# Designing a minibinder against ribonuclease T(1)

The target is ribonuclease T(1) from Methylotuvimicrobium.

Target sequence: MRGFPRWLILVALIVGLAQWWNFDTSIIDEAKTIIGSTEGSTKHDTETAFLPKEAYLTIRRIQQGGPHPYPQDDKTFFNRERHLPQKPRGYYREYTVDTPGLSHRGARRIVTGGQPPQVWYYTDDHYNSFRAFPVPQ

Starting binder: MKIKDVKLELKDGKKVTVFEAEDDNEASAYDIENKINYIVYKKDGKYYYAVYNEKTKKNEEYEFDTLEEAIEFIKKNWGEIGKIFSQ

The predicted pose of the binder on its target:
């Protein structure tokens, strides 16, 4: 498929997703009201709020051990620019996070460290900066 | 020639952009200052060069029958596409 500037189409998709979420908010609000000691769960939600929706699909695939949608997924990330703590080769693994509306993999990635994953990082600039986030066991 | 065998080092003034292969079907470069992702990839027997500006969310994509055509397009137009999107 030839690519053309599709900027307007991406904006329309985002608006459609917002309408889809109307129903489940009341259930979440009710649970928070009933459970007085949910600050731990709320803290995790706050610490991952910056992630795009597609990151959660990638997280689930990683936790399940695959399968992964791209042949580039579940490869060693070499950390050659040393933006992450220095670790032995093979410690870091990388995974694609889809960007809606693109026909290519884009710049969004998750990088994990350890086996099983002990640390989780997100980049939206093709490994030039990373933000750590927690993932519950 | 395969994408993994391509060595593209592109200069625009003092800035040097280097494409790095991910596998046989994809190579990419990233311009940190302007937040532009450059990707060359193969899909369905065709070759593509995409330029995605993350600041503006604009994506331009060009289709080629051969990898050599894609490389020549990139070299001929280097700097112009990035400047257009960053403005």

All structures and binding effects here are computed predictions, not laboratory measurements.

## The flanking strands of the binder's sheet

Problem: Binder Asn59, on strand 6, rests against target Leu102 and hydrogen-bonds to target His104. What happens when p.Asn59Gln is combined with p.Val6Ile and p.Ile71Val, at loop and helix positions lacking steady target contact?

Solution: The mutant is predicted to weaken binding relative to the start, and it has no reliable placement on the target. The longer amide may misalign the hydrogen bond, though no replacement is tested separately.

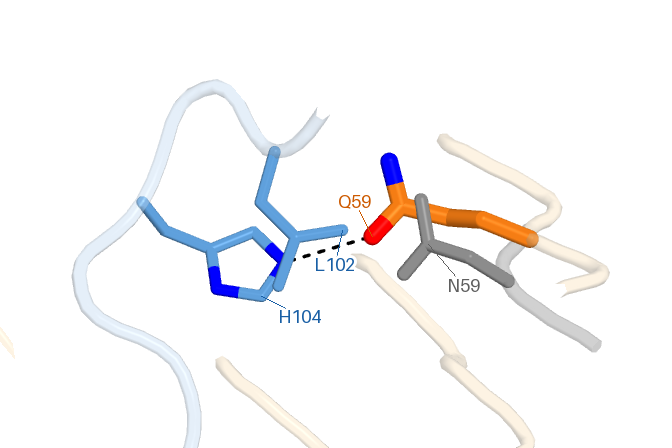
Binder p.Asn59Gln beside target Leu102 and His104, with the old side chain gray, the new one orange and target residues blue. Only one of the repeated predictions is pictured each time, with dashes for its possible hydrogen bonds; the discussion ignores those that don't recur across predictions.

Problem: Binder Glu22, on strand 2, lies near another negative charge, target Glu94. What does the uncharged replacement p.Glu22Ile do?

Solution: It is predicted to weaken binding greatly, leaving the bound arrangement uncertain. The acid may contribute more than the repulsion costs.

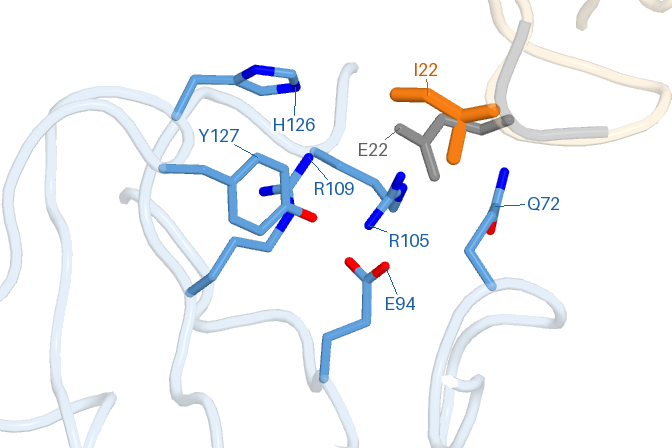
Binder p.Glu22Ile with target Glu94, Arg105, Arg109 and His126.

Problem: How does p.Asn59Lys fare alone, putting a long, positive side chain where the binder's amide meets target Leu102 and His104?

Solution: Binding is predicted to weaken sharply, and no convincing complex emerges. With these neighbours, lysine apparently cannot make up for the asparagine's contacts.

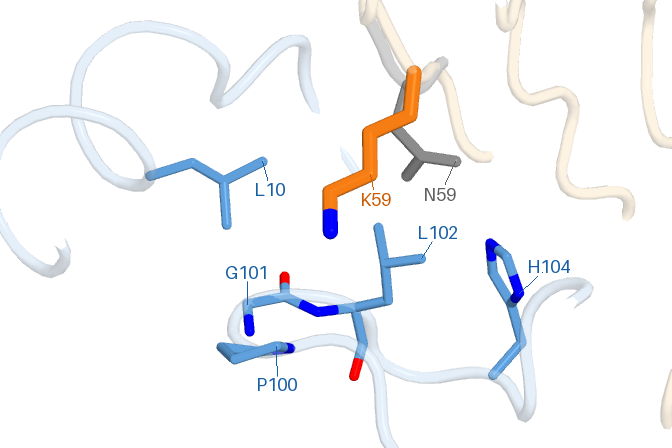
Binder p.Asn59Lys near target Gly101, Leu102 and His104.

Problem: Binder Glu22 and Lys57 sit near like charges, target Glu94 and Arg108 respectively, while binder Lys58 has no steady partner. What follows from p.Glu22Tyr, p.Lys57Glu and p.Lys58Trp?

Solution: Together they are predicted to weaken binding severely, so the start remains the running best. The binder cannot be placed with confidence. Losing Glu22 is a plausible cause, but the other replacements may contribute.

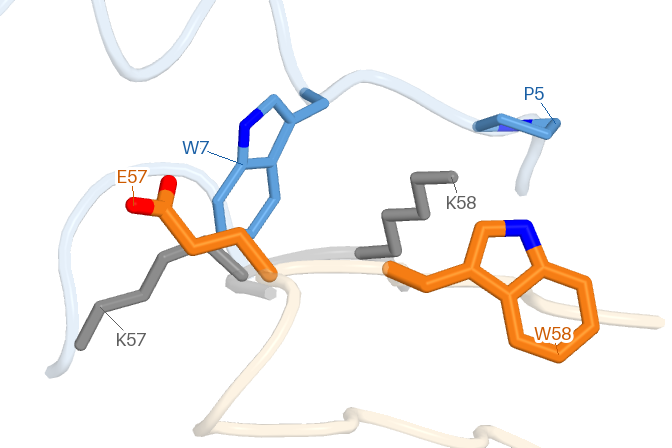
Binder p.Lys57Glu and p.Lys58Trp with target Pro5 and Trp7.

## The sheet against the target's His104 loop

Problem: On strand 3, binder Glu26 forms a salt bridge with target Arg105. What comes of exchanging that charge for a ring, with p.Glu26Tyr?

Solution: This is predicted to strengthen binding, and the mutant becomes the running best. Tyr26 lies against target Gln72, His104 and Arg105 and hydrogen-bonds to the Arg105 backbone. The binder shifts, its Glu22 gaining a salt bridge to target Arg109 and its Asn37 losing packing against target Ala107. The broader contact probably outweighs the losses.

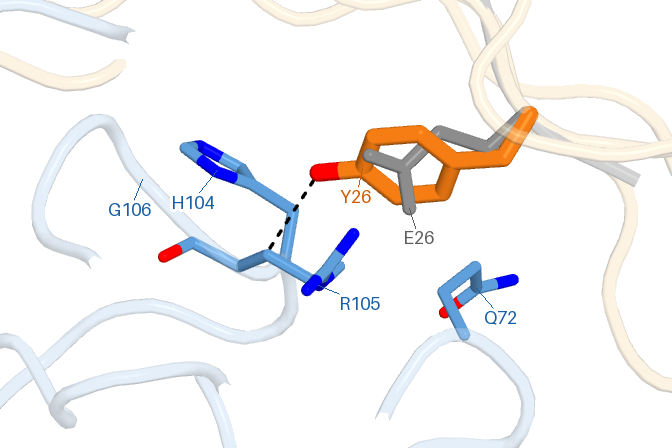
Binder p.Glu26Tyr among target Gln72, His104, Arg105 and Gly106.

Problem: Binder Ala50, on strand 5, touches target His104 with a very small side chain. What is the effect of p.Ala50Gln?

Solution: The replacement is predicted to weaken binding greatly, with no dependable model of the complex. Glutamine may be too large for the space beside the histidine.

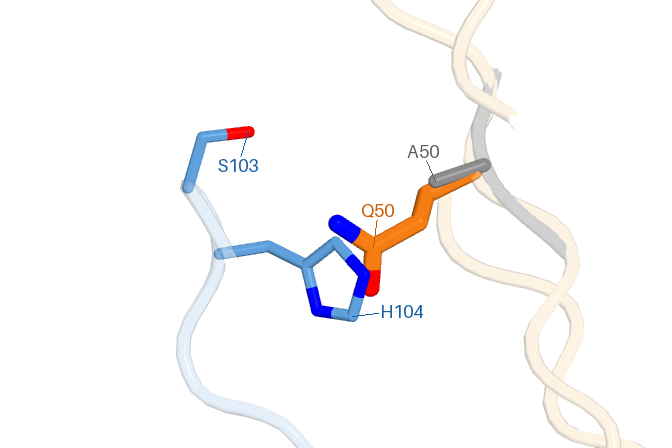
Binder p.Ala50Gln beside target Ser103 and His104.

Problem: Binder Asn37, on strand 4, hydrogen-bonds to the backbone of target Ala107, and binder Asn59 still meets target Leu102 and His104. How do p.Asn37Phe and p.Asn59Lys fare together?

Solution: The pair is predicted to weaken binding sharply, and the binder's position is unresolved. Both amides lose their hydrogen bonds, perhaps without compensation in this setting.

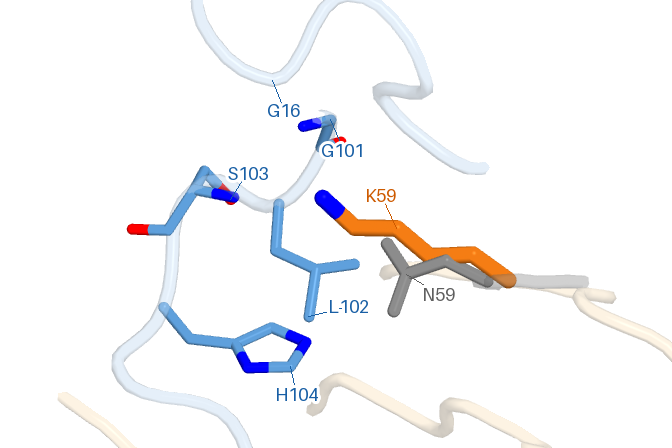
Binder p.Asn59Lys with target Gly101, Leu102, Ser103 and His104.

Problem: Binder Tyr26 contacts target Gln72, His104 and Arg105, binder Tyr52 leans on target Thr99 and Leu102, and binder Asp5 has no lasting contact. What do p.Asp5Asn, p.Tyr26Glu and p.Tyr52His do?

Solution: They are predicted to weaken binding by a large margin. Glu26 regains its salt bridge to target Arg105, while His52 reaches only target Leu102. As the binder moves, its Tyr62 meets target Trp7, but its Glu22 and Asn37 lose their bonds to target Arg109 and Ala107. These combined losses may explain the result.

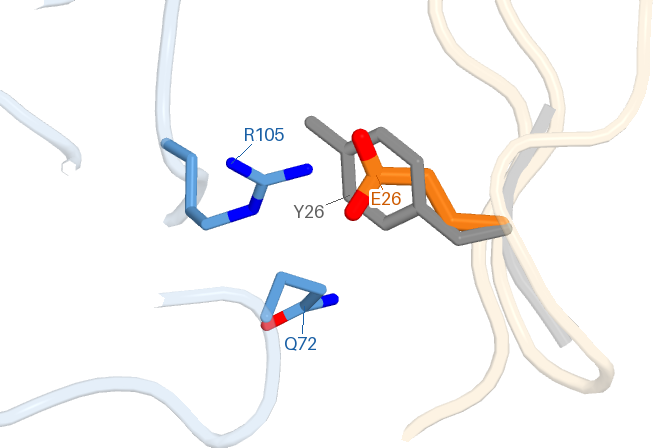
Binder p.Tyr26Glu beside target Gln72 and Arg105.

Problem: Binder Glu61, on strand 6, hydrogen-bonds to target Ser103. What does reversing its charge with p.Glu61Lys do?

Solution: Binding is predicted to weaken severely, and no trustworthy placement is found. Lysine cannot accept a hydrogen bond from serine, which probably matters here.

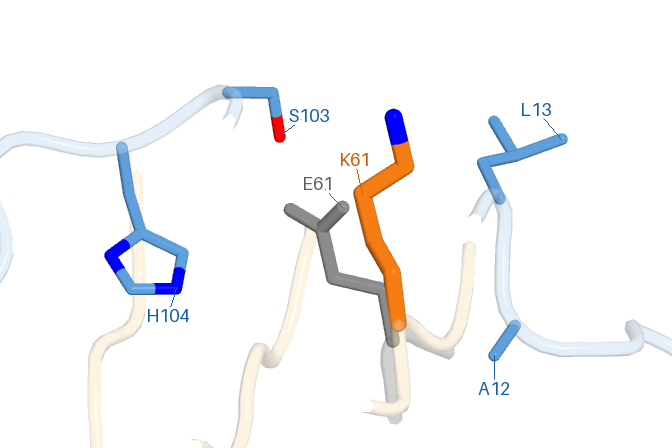
Binder p.Glu61Lys near target Ser103 and His104.

Problem: Binder Tyr52 covers target Thr99 and Leu102, binder Glu63 only grazes target Leu13, and binder Phe64 makes no steady contact. What follows from p.Tyr52Ala, p.Glu63Gln and p.Phe64Tyr?

Solution: This mutant is predicted to weaken binding greatly, and its docking is uncertain. Removing the ring at position 52 is the likeliest cause, although that replacement is not isolated.

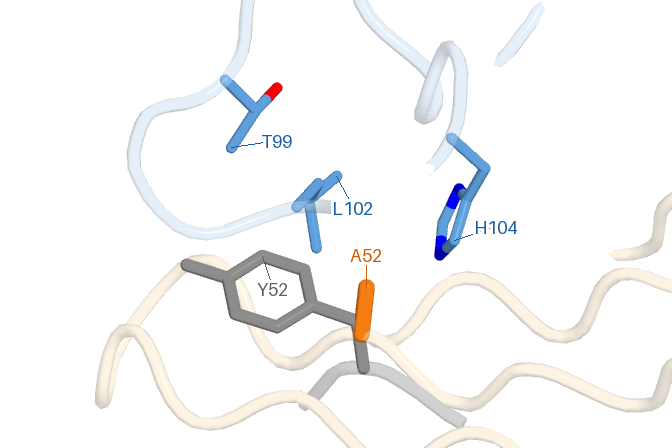
Binder p.Tyr52Ala with target Thr99, Leu102 and His104.

## Around target Arg105, Ala107 and His126

Problem: What happens when p.Asn37Leu swaps the binder's hydrogen bond to the target Ala107 backbone for a nonpolar side chain of similar size?

Solution: Predicted binding is essentially unchanged, so the running best keeps Asn37. Leu37 nestles against target Gly106, Ala107 and His126, while a shift rearranges the contacts of binder Tyr26, Tyr30 and Tyr52. Gains and losses seem to balance.

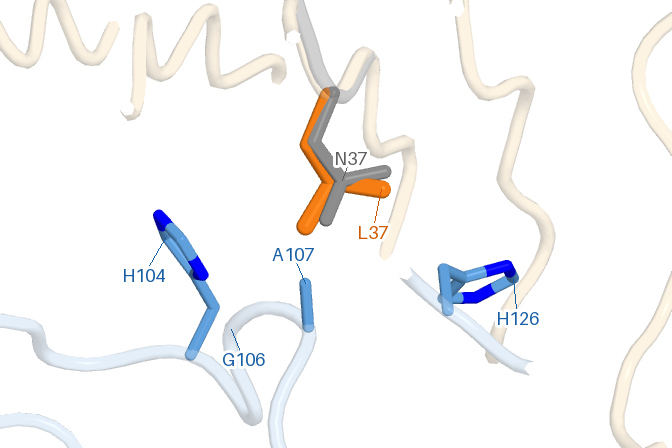
Binder p.Asn37Leu among target His104, Gly106, Ala107 and His126.

Problem: How does the larger p.Asn37Phe fare alone, giving up the same bond to target Ala107?

Solution: It is predicted to weaken binding sharply, without a credible bound structure. Since leucine is tolerated, the ring may lack room among the present neighbours.

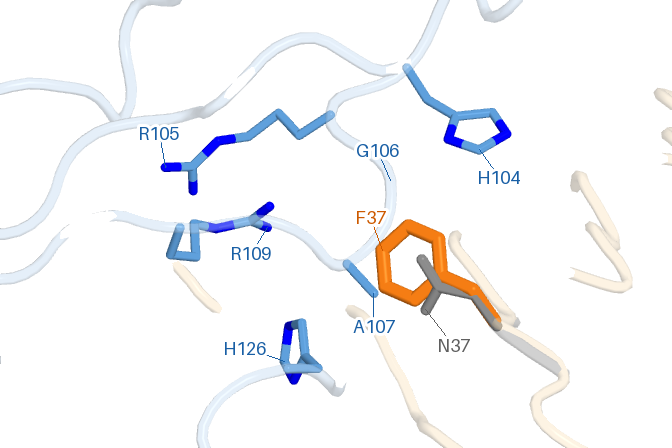
Binder p.Asn37Phe with target His104, Arg105, Ala107 and His126.

Problem: Binder Glu22 now forms salt bridges with target Arg105 and Arg109 and a hydrogen bond with target His126. What does shortening it through p.Glu22Asp do?

Solution: Although the charge is kept, binding is predicted to weaken greatly. Asp22 holds no steady contact, and the displaced binder loses the bonds from its Asp23 to target Gln72 and its Asn37 to target Ala107. Position 22 appears to need reach as well as charge.

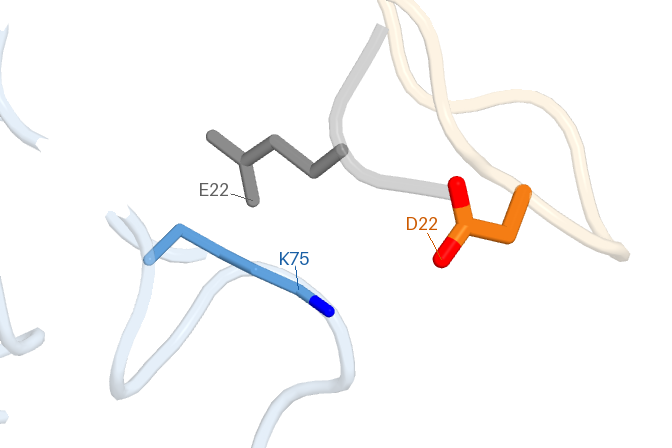
Binder p.Glu22Asp with target Lys75.

Problem: Binder Val16 has no stable target partner, whereas binder Tyr26 touches target Gln72, His104 and Arg105. What results from p.Val16Leu with p.Tyr26Glu?

Solution: The pair is predicted to weaken binding. Glu26 again pairs with target Arg105, and binder Glu54 gains a salt bridge to target Arg108, but binder Ala50 and Asn59 lose their hold on target His104. Reduced contact with that histidine may be the cost.

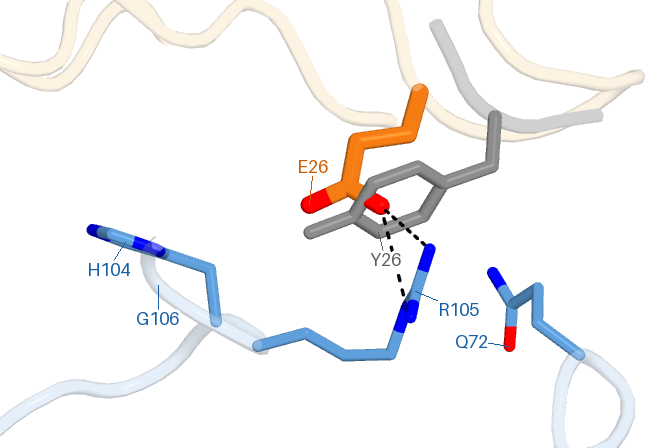
Binder p.Tyr26Glu near target Gln72, His104, Arg105 and Gly106.

Problem: What if p.Tyr26Glu accompanies p.Asn37Phe, replacing both the binder's ring against target Gln72, His104 and Arg105 and its amide bonded to target Ala107?

Solution: The combination is predicted to strengthen binding, and both replacements enter the running best. Phe37 fits against target His104, Gly106, Ala107 and His126, while Glu26 bonds to target Gln72 and Arg105. Binder Glu22 gives up target Arg109, and binder Ala50 leaves target His104. This mutant differs from the lone p.Asn37Phe only at position 26, so the positions are coupled, perhaps because their rings compete for space near target His104.

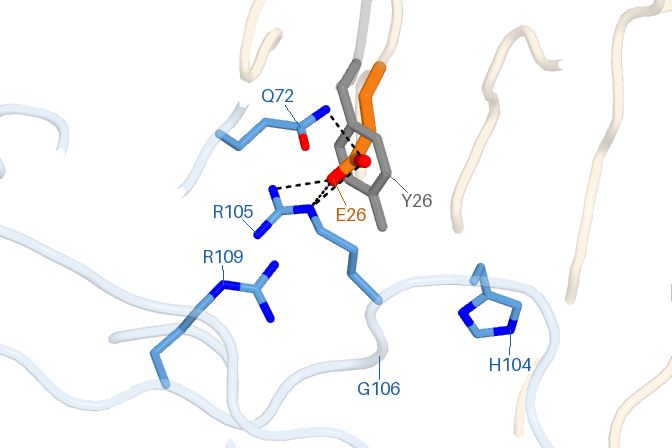
Binder p.Tyr26Glu with target Gln72, His104, Arg105 and Arg109.

## The rim at target Leu102 and Asp124

Problem: Binder Tyr52 rests on target Thr99 and Leu102, binder Glu54 brushes target Ala107 and Asp124, and binder Asn59 engages target Leu102 and His104. What do p.Tyr52His, p.Glu54Gln and p.Asn59Lys do together?

Solution: Binding is predicted to strengthen, and all three are carried forward. His52 retains contact with target Leu102, while Gln54 and Lys59 hydrogen-bond to the target backbone at Asp124 and Gly101 respectively. Removing an acid near Asp124 may help, and new neighbours may let the previously unfavorable lysine fit, but no single replacement can be credited.

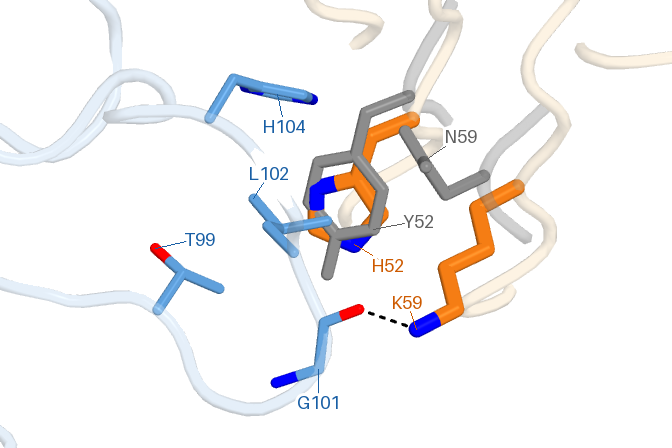
Binder p.Asn59Lys and p.Tyr52His beside target Thr99, Gly101, Leu102 and His104.

## The whole interface

That last mutant is the best overall and is predicted to strengthen binding greatly over the start. It carries p.Asn37Phe, p.Tyr52His, p.Glu54Gln and p.Asn59Lys, with position 26 back at glutamate.

Final binder: MKIKDVKLELKDGKKVTVFEAEDDNEASAYDIENKIFYIVYKKDGKYYYAVHNQKTKKKEEYEFDTLEEAIEFIKKNWGEIGKIFSQ

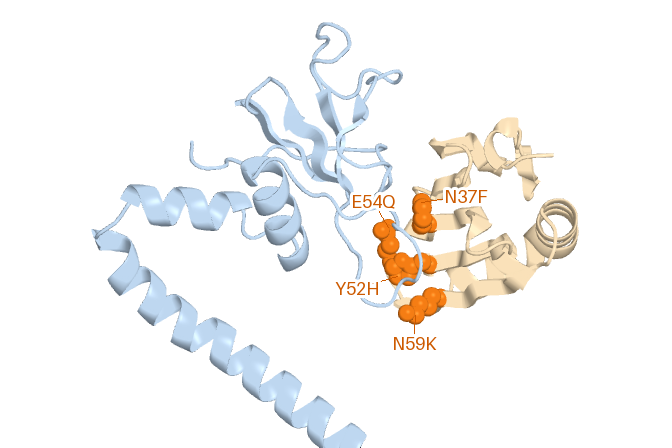
The final complex, with the target pale blue, the binder pale orange and side chains that differ from the start as orange spheres.

The predictions favor a sheet laid against the target's His104 and His126 loops. On the binder, they favor a long acid at 22 and Glu26 facing target Arg105, with Phe37 contacting both histidines. Tyrosine suits position 26 when 37 is asparagine. At the rim, they favor a ring at 52 against target Leu102, Glu61 bonded to target Ser103, and His52, Gln54 and Lys59 taken as a set.

Binder Asp23, Ser28 and Tyr41 supply further modelled hydrogen bonds, and Tyr30, Ile32 and Ile39 supply packing, though none is varied here.

The predictions argue against shortening or removing the acid at binder position 22, glutamine in place of the small Ala50, lysine at 61, Lys59 on its own, and Tyr26 together with Phe37.